# Fitting an antibody to a greasy, charged patch of uS8m

This site posed a problem of mixed chemistry. Leucines, isoleucine and methionines lay among arginines, acidic side chains and exposed backbone, so a binder had to cover nonpolar surface without leaving polar groups unpaired. The target was small ribosomal subunit protein uS8m from Pseudogymnoascus, and the binder was an antibody Fv. All complexes were modelled, and all binding outcomes were predictions rather than measurements.

Target sequence: MSLVNLANVCSHLQNASRARLGLTSVPASNMILSLSLSLQQSGFLRSVTRGGGQPPPVDALSTYVPEPVTQENVASRRLWLGLKYWNNAPVLSQMAMVSKPTKRIYVDATVIAKLVRGRDAGTVRGLRKPGECIFVSTDRGILEARECVERKIGGMLLCRVL

Starting antibody: VH: QVQLVQSGAEVKKPGSSVKVSCKASGGADGFLVVSWVRQAPGQGLEWMGGINSLSGRANYAQKFQGRVTITADESSAYMELSSLRSEDTAVYYCATSNGLTLDIGFAYWGQGTLVTVSS VL: DIQMTQSPSTLSASVGDRVTITCRASQNISSYLAWYQQKPGKAPNLLIYKASNLYTGVPSRFSGSGSGTEFTLTISSLQPDDLATYYCQQTFTGWTFGQGTKVEVK

Here is the predicted structure of the unmutated complex.
Amino acid sequence: MSLVNLANVCSHLQNASRARLGLTSVPASNMILSLSLSLQQSGFLRSVTRGGGQPPPVDALSTYVPEPVTQENVASRRLWLGLKYWNNAPVLSQMAMVSKPTKRIYVDATVIAKLVRGRDAGTVRGLRKPGECIFVSTDRGILEARECVERKIGGMLLCRVL
Amino acid sequence: QVQLVQSGAEVKKPGSSVKVSCKASGGADGFLVVSWVRQAPGQGLEWMGGINSLSGRANYAQKFQGRVTITADESSAYMELSSLRSEDTAVYYCATSNGLTLDIGFAYWGQGTLVTVSS
Amino acid sequence: DIQMTQSPSTLSASVGDRVTITCRASQNISSYLAWYQQKPGKAPNLLIYKASNLYTGVPSRFSGSGSGTEFTLTISSLQPDDLATYYCQQTFTGWTFGQGTKVEVK
Repeated sequence: MSLVNLANVCSHLQNASRARLGLTSVPASNMILSLSLSLQQSGFLRSVTRGGGQPPPVDALSTYVPEPVTQENVASRRLWLGLKYWNNAPVLSQMAMVSKPTKRIYVDATVIAKLVRGRDAGTVRGLRKPGECIFVSTDRGILEARECVERKIGGMLLCRVL
Repeated sequence: QVQLVQSGAEVKKPGSSVKVSCKASGGADGFLVVSWVRQAPGQGLEWMGGINSLSGRANYAQKFQGRVTITADESSAYMELSSLRSEDTAVYYCATSNGLTLDIGFAYWGQGTLVTVSS
Repeated sequence: DIQMTQSPSTLSASVGDRVTITCRASQNISSYLAWYQQKPGKAPNLLIYKASNLYTGVPSRFSGSGSGTEFTLTISSLQPDDLATYYCQQTFTGWTFGQGTKVEVK
């Protein structure tokens, strides 16, 4: 069930970026929050803000201080994600799951190192473009592939983002 | 604020096994990663292992490999320790991060479960 | 496995003193280190994550520094509420704790 929800987030963010939205929302869950924070840390999102059904004020977005996002917040609340654009193009342009509910792809750090170098591993294509990332579900949470290599941590390949 | 609620204290005989549960109270949609840490009386903290709830994969400390099994369902995690010895008398904690960053250590801890192993 | 060694094992200090606790990793762990406070009969509380970041709600008198293999936890002015046992933990590969440092009244 949770991989279906993350697949929906991937499709939604890709569509929102292609539609040139400044701000969009996704359901608030621990896994979606963890992915969103990882995207922000990797530079794909401007902001991650917990809120309700109404977006944060547009004129205060740059000065809006994100409140801490915790598991104690109301489950029906949403995550508001700020999208980035540079030179008339979305920073987040493509986002797709690598593992699917029916086929979960588990790799160790050695295989991730191959992917980071641009080598294919089974059905998974290596990273080929600058700024392209793969996110991995690990026992430390969601990590970007290069961090997995540095820390020698494997996991389940989650999604690829360009 | 999320609380982790553990099952109650247990008294066990040597050679038996124990299964301790840990449940998120406060409506969490499941754990991202849950770890188990024990502390013998007057001793330090010892990481035993953990499980990623999304992948279902568990990792174990070398010392416990073969004796510990960690599992999870949607709302709870479980730790089973087999072939109990008196040295396994300890408080057993479940712990998790708050999900705000990937590098946060254990921000949430259960209340602890005392397991006493005696003849 | 990565070993974490704390020093000192026990530290006596007066209220108001500056307290420094060190933690050494057996290999480079970058800045992936956490600090915890534990009072008797209670679960540990997170103080510091990623070597130097103060966790929410932790008093500003606590600070952390270091990278690589050497790390410190500093309490700038010891308060009575700070009398506890302190643990470091590597979060780089695995989750190994140090043996602990008990802070006592002098």

Numbering runs sequentially along each chain. Antibody residues are marked VH or VL, and unmarked residues belong to the target.

## Mutant 1

VH took L to N at position 32 and V to H at 33, and VL took F to E at 92. The original residues respectively grazed S34 and G141, packed on D139, and held R151 through packing and a backbone hydrogen bond.

With these adopted, the antibody was predicted to bind more loosely. No reliable pose emerged, but replacing nonpolar side chains with polar ones may have cost packing.

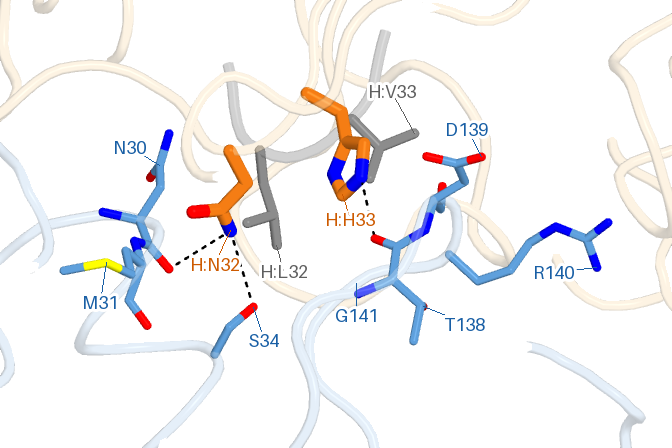
VH V33H and L32N near target S34, D139 and G141, with old side chains gray, new ones orange and target residues blue. Each close-up shows one of several predicted models, with close polar atoms joined by dashes; the text follows the consensus of the predictions, so the two can differ.

## Mutant 2

VH took S to Y at position 53 and G to H at 99, and VL took T to E at 93. VH S53 had no steady contact, VH G99 brushed S34, and VL T93 hydrogen-bonded to the R151 backbone.

Predicted affinity stayed about level, and the starting design was kept. Neither new ring engaged the target, and VL E93 only skimmed R140, R151 and K152. A new bond from the VL T91 backbone to R140 may have offset the lost one.

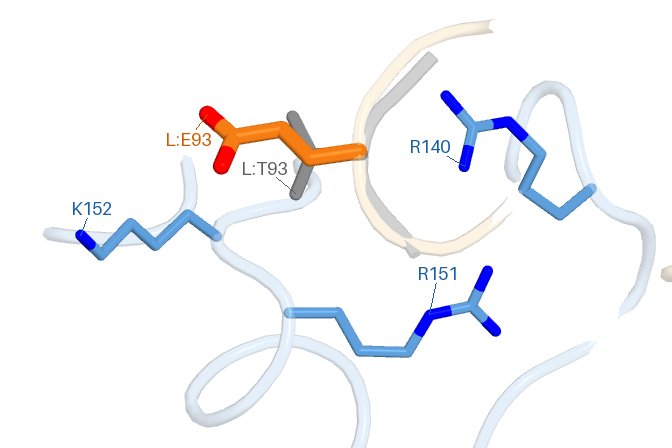
VL T93E beside target R140, R151 and K152.

## Mutant 3

VH took R to K at position 57 and D to P at 103, and VL took W to Y at 95. VH R57 had rested on Y106, and VL W95 on R140. VH D103 formed a salt bridge with R151, despite the nearby negative charge of E147.

These mutations made the modelled binder less sticky. The pose was uncertain, though proline could not have preserved that salt bridge.

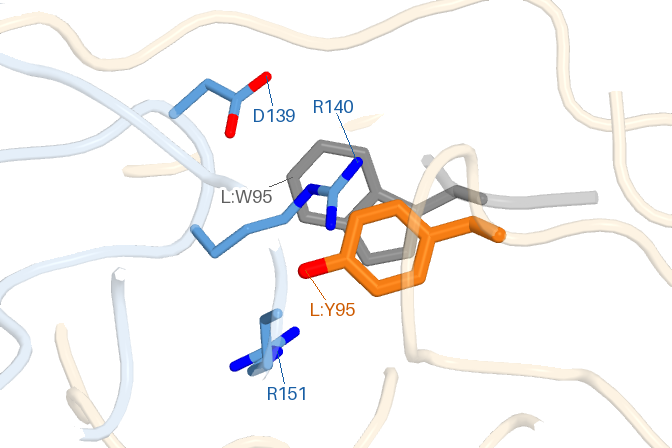
VL W95Y near target D139, R140 and R151.

## Mutant 4

VH took N to L at position 59 and L to E at 102, and VL took F to M at 92. VH N59 had hydrogen-bonded to D139, VH L102 packed on G141 and L143, and VL F92 lay against R151.

Together they severely impaired predicted binding, leaving no trustworthy pose. Possible costs included removing a partner of D139 and placing a charge against L143.

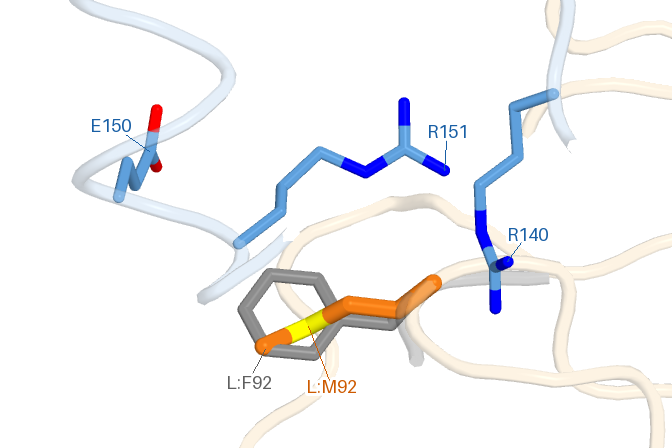
VL F92M, overlaid on the earlier pose, near target R140, E150 and R151.

## Mutant 5

VH took S to Q at position 55, R to I at 57, N to H at 59 and N to W at 98. VH S55 and VH R57 had contacted Y106, the serine also touching M156. VH N59 bonded to D139, and VH N98 had no steady partner.

Computed binding deteriorated. Without a dependable pose, the cause remained unclear.

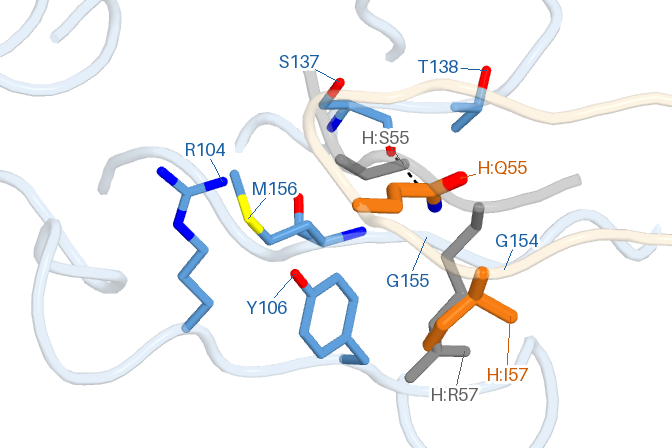
VH S55Q and R57I near target Y106 and M156.

## Mutant 6

VH took L to Y at position 32, L to V at 100 and I to T at 104. VH L32 had only grazed S34 and G141, and VH L100 brushed L37, while VH I104 made no lasting contact.

This antibody was predicted to bind more tightly and became the best design so far. VH Y32 packed on M31 and G141 and hydrogen-bonded to S137, VH V100 packed on L33, and VH T104 stayed free. Tyrosine plausibly suited this mixed surface by offering both a ring and a hydroxyl, though its share of the gain was not isolated.

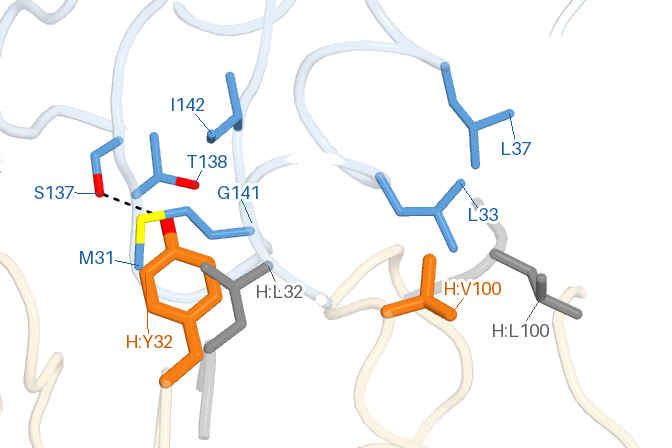
VH L32Y and L100V among target M31, L33, S137 and G141.

## Mutant 7

VH took L to V at position 54, R to F at 57 and G to Y at 99, and VL took Y to K at 32. VH L54 had covered S2, L3, M31 and M156, VH R57 rested on Y106, and VH G99 brushed N30. VL Y32 bonded to E147 and packed on R151.

Against the best design so far, predicted affinity fell. VH F57 reached Y106, G154 and G155, and VH Y99 packed on N30, M31 and S34. However, VH V54 packed only on M31, VL K32 put a positive charge beside R151, and VH Y32 lost its S137 bond. Those costs probably outweighed the added packing.

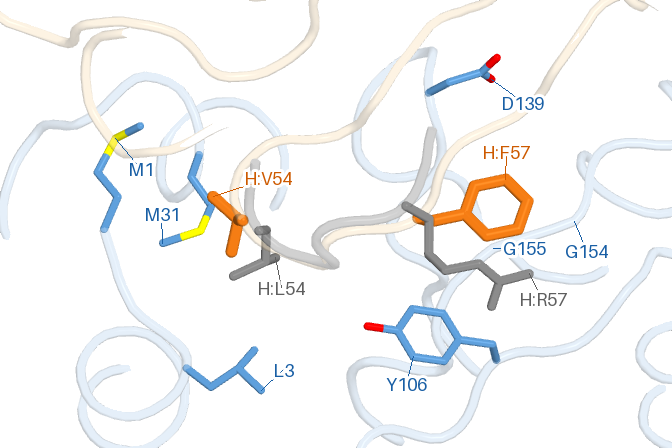
VH L54V and R57F near target L3, M31 and Y106.

## Mutant 8

VH took R to Y at position 57, and VL took T to F at 93 and G to W at 94. VH R57 had packed on Y106, VL T93 skimmed R140 and R151 to I153, and the VL G94 backbone bonded to R140.

The binder was predicted to be far less sticky, and its pose was unresolved. The large rings may have crowded the VL loop facing R140.

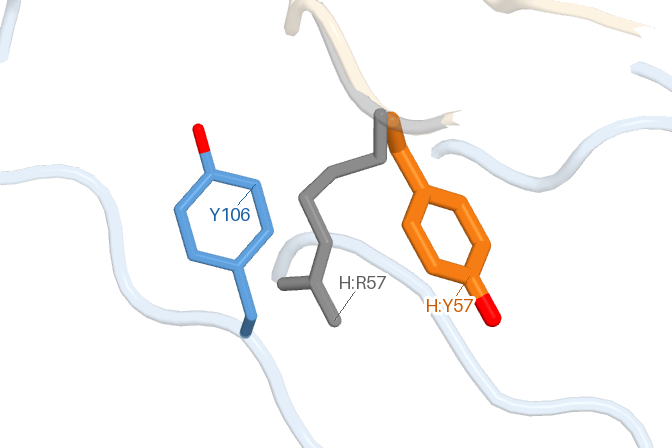
VH R57Y, overlaid on the earlier pose, beside target Y106.

## Mutant 9

VH took V to I at position 33 and N to L at 98, and VL took S to K at 31 and G to S at 94. VH V33 had packed on D139 and the VL G94 backbone bonded to R140. The other two had no steady contacts.

These mutations improved predicted binding and were carried forward. The pose shifted, with VH I33 spanning D139 to G141 and VH Y32 adding S34 and I142. VH L98 grazed N30 and L33, VL S94 merely brushed R140, and VL K31 stayed free. Better packing around G141 probably outweighed contacts lost by VH S55 and VH V100.

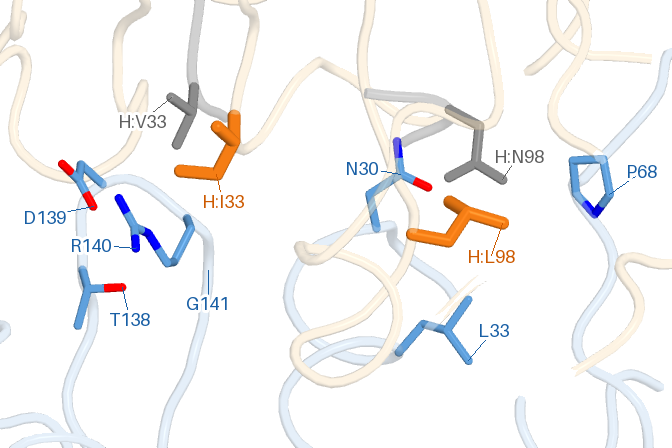
VH V33I and N98L near target N30, L33 and D139 to G141.

## Mutant 10

VH took Y to F at position 32 and R to E at 57. VH Y32 had packed on M31, S34, G141 and I142 and bonded to S137, while VH R57 lay on Y106.

Relative to the best design so far, computed binding deteriorated sharply. Both replacements kept their packing, but phenylalanine could not bond to S137. That suggested the hydroxyl mattered, although the simultaneous charge reversal could also have contributed.

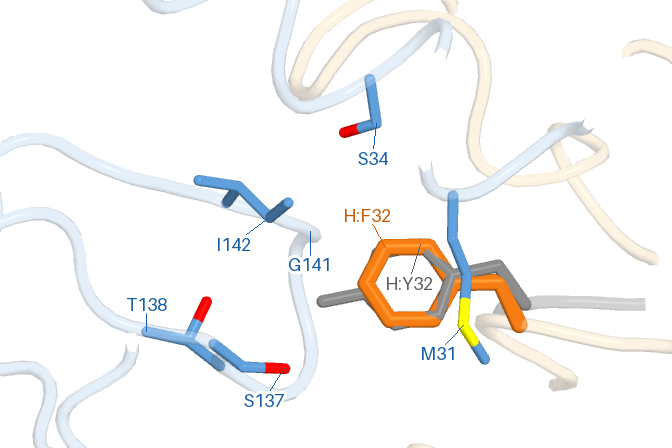
VH Y32F among target M31, S34, S137 and I142.

## Mutant 11

VH took A to V at position 28, and VL took Y to H at 55. VH A28 had lightly touched R77, and VL Y55 had no steady contact.

With both adopted, the antibody was expected to bind more tightly, making it the best design so far. VH V28 packed on S29 and N30, while VL H55 stayed free. VH Y32 also reached N30, whose backbone partner switched from VH G30 to VH G99. A closer fit around N30 was the likely benefit.

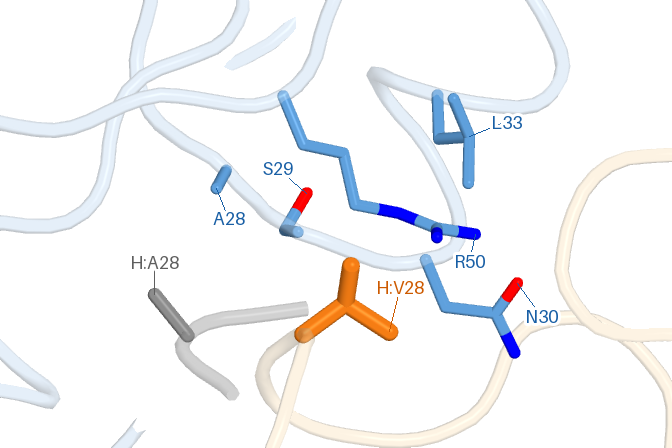
VH A28V near target S29 and N30, with the old binder overlaid on the new pose.

## Mutant 12

VH took G to F at position 26, G to L at 30 and T to Q at 101. The originals had lightly touched V69, N30 and the stretch from R140 to L143, respectively.

Predicted affinity was lowered. VH F26 packed on V69, T70, Q71 and V74, the VH L30 backbone bonded to N30, and VH Q101 made only glancing contacts. Meanwhile VL F92 lost its backbone bond to R140 and VL W95 left D139, so gains at the edge apparently came at the expense of that loop.

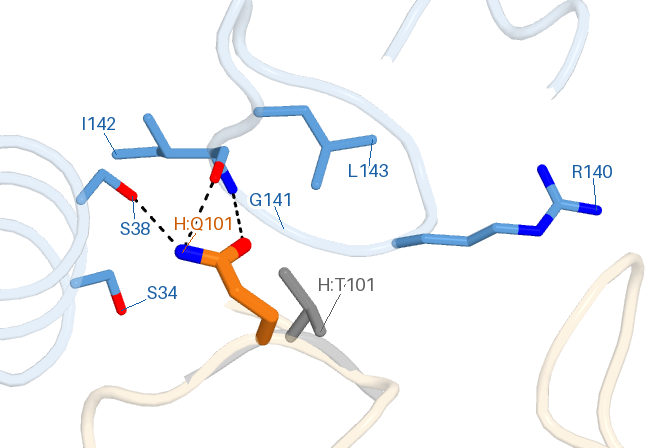
VH T101Q near target S34, S38 and R140 to L143.

## Mutant 13

VH took G to M at position 26 and D to N at 103. VH G26 had grazed V69, and VH D103 paired with R151 near E147.

The pair made the modelled binder less sticky. VH M26 still only grazed V69, and VH N103 packed on R140. The salt bridge vanished, as did backbone bonds from VH L102 and VL F92 to R140. The charge seemed worth keeping despite E147.

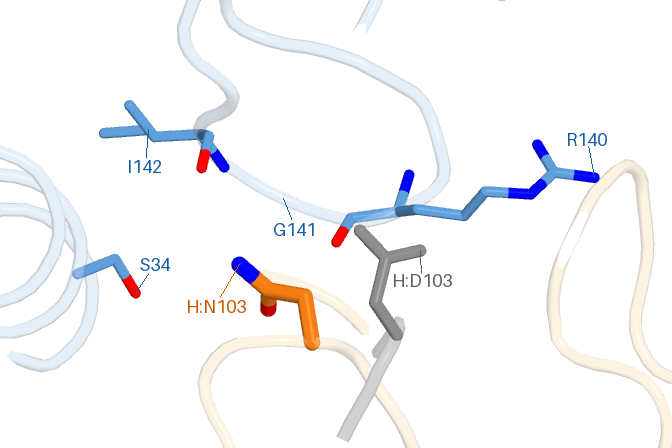
VH D103N near target R140 and G141, with the old binder overlaid on the new pose.

## Mutant 14

VH took R to T at position 57, and VL took Y to I at 32. The old residues had packed on Y106 and R151, respectively.

Introducing these impaired predicted binding. VH T57 lost steady contact, VL I32 only brushed R151, and VH G99 released N30, although VH V100 gained contacts with L37, S38 and I142. A flat aromatic ring probably suited R151 better than a branched side chain.

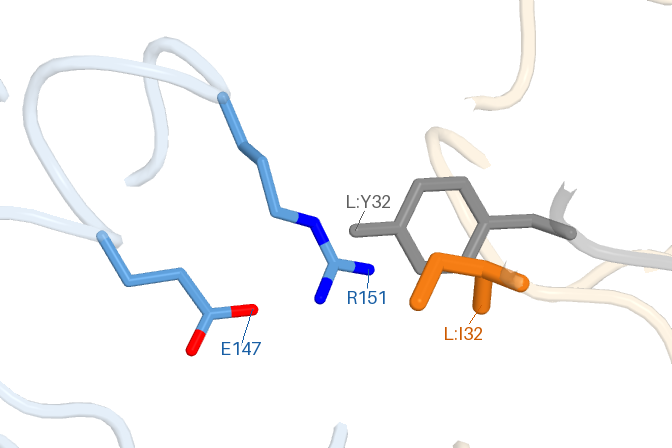
VL Y32I near target E147 and R151.

## Mutant 15

VH took G to F at position 27, D to S at 29, L to V at 54 and L to F at 98. VH G27 had brushed V69 and R77, VH D29 and VH L98 held N30, and VH L54 covered S2, L3, M31 and M156.

Computed binding deteriorated greatly. The pose shifted, with VH F27 grazing Q71 and VH F98 packing on P68. VH S29 lost the backbone bond to N30, VH V54 again packed only on M31, and VH Y32 left N30, M31 and S137. New contacts around V69 apparently could not replace these.

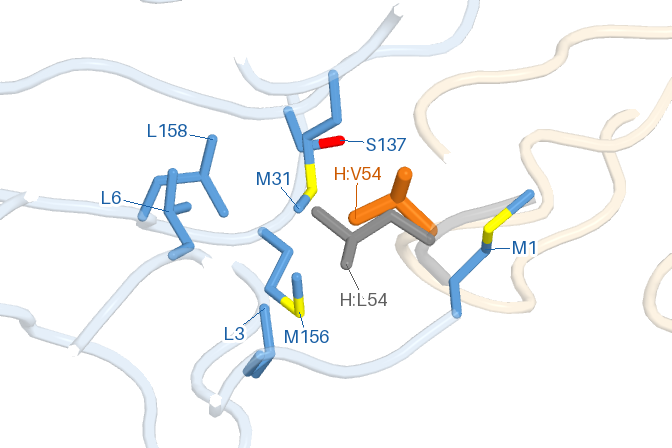
VH L54V beside target L3, M31 and M156.

## Mutant 16

VH took D to P at position 29, F to W at 31 and G to S at 99. VH D29 and VH G99 had bonded to N30 through their backbones, while VH F31 grazed it.

This antibody was predicted to bind much more loosely, with no credible pose. Proline lacks a backbone NH and restricts loop shape, so it may have disrupted the bonding around N30.

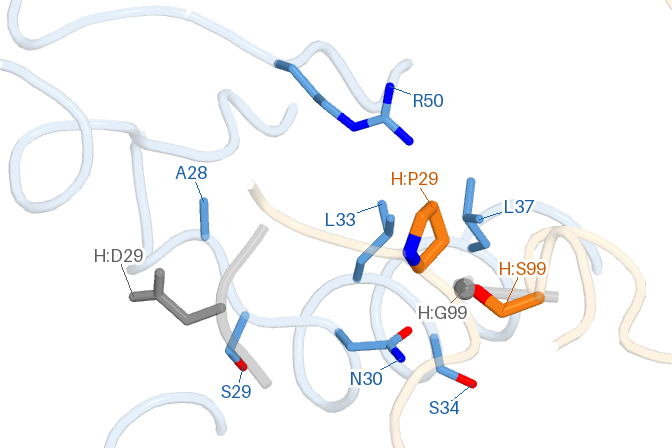
VH D29P and G99S, overlaid on the earlier pose, near target S29, N30 and L33.

## Mutant 17

VH took S to M at position 55 and R to Q at 57, and VL took K to R at 50. Both VH residues had packed on Y106, while VL K50 had no steady contact.

Predicted affinity rose, and these mutations were kept. VH M55 packed on Y106, S137 and M156, VH Q57 only brushed Y106, and VL R50 stayed free. Flexible, nonpolar methionine probably filled this patch better than serine, despite the loss of a VL T93 backbone bond to R140.

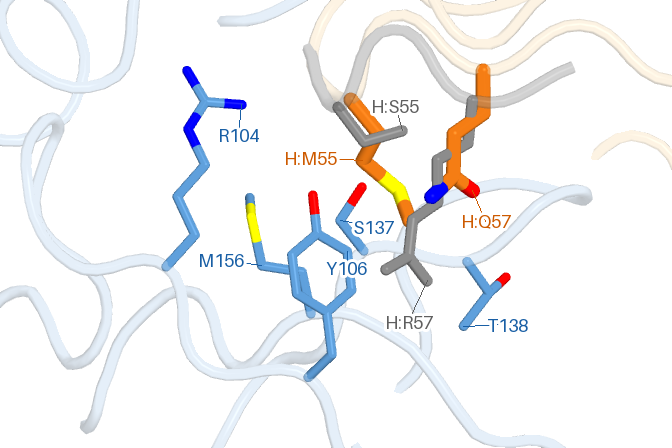
VH S55M and R57Q near target Y106, S137 and M156.

## What this target wanted

Mutant 17, which also carried the mutations from mutants 6, 9 and 11, was the overall best. It had a confidently modelled interface and far better predicted binding than the start.

Final antibody: VH: QVQLVQSGAEVKKPGSSVKVSCKASGGVDGFYIVSWVRQAPGQGLEWMGGINSLMGQANYAQKFQGRVTITADESSAYMELSSLRSEDTAVYYCATSLGVTLDTGFAYWGQGTLVTVSS VL: DIQMTQSPSTLSASVGDRVTITCRASQNISKYLAWYQQKPGKAPNLLIYRASNLHTGVPSRFSGSGSGTEFTLTISSLQPDDLATYYCQQTFTSWTFGQGTKVEVK

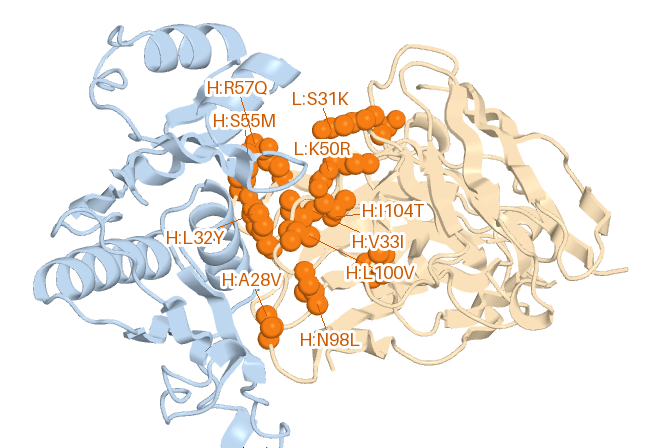
The final complex, with the target pale blue, the binder pale orange and side chains that differ from the start as orange spheres.

Mutations always came in groups, so individual preferences remained inferences. The predictions favored tyrosine at VH 32, packing around M31 and I142 and sharing S137 with VH N52. They favored nonpolar side chains with enough reach: leucine at VH 54 for L3, M31 and M156, methionine at VH 55 for Y106 and M156, and isoleucine at VH 33 for R140. Arginine at VH 57 was dispensable, at least alongside that methionine.

Around N30, the models favored packing from VH V28 and VH L98, with backbone bonds from VH D29 and VH G99. R140 was held by VH L102, VL F92 and VL W95, while R151 was best served by an acid at VH 103 and an aromatic ring at VL 32.

The predictions argued against shortening VH L54, removing the VH Y32 hydroxyl, neutralizing VH D103 or placing a positive charge beside R151. Proline at VH 29 or 103, added bulk at VL 93 and 94, and large rings reaching toward the V69 loop also appeared only in mutants with weaker predicted binding.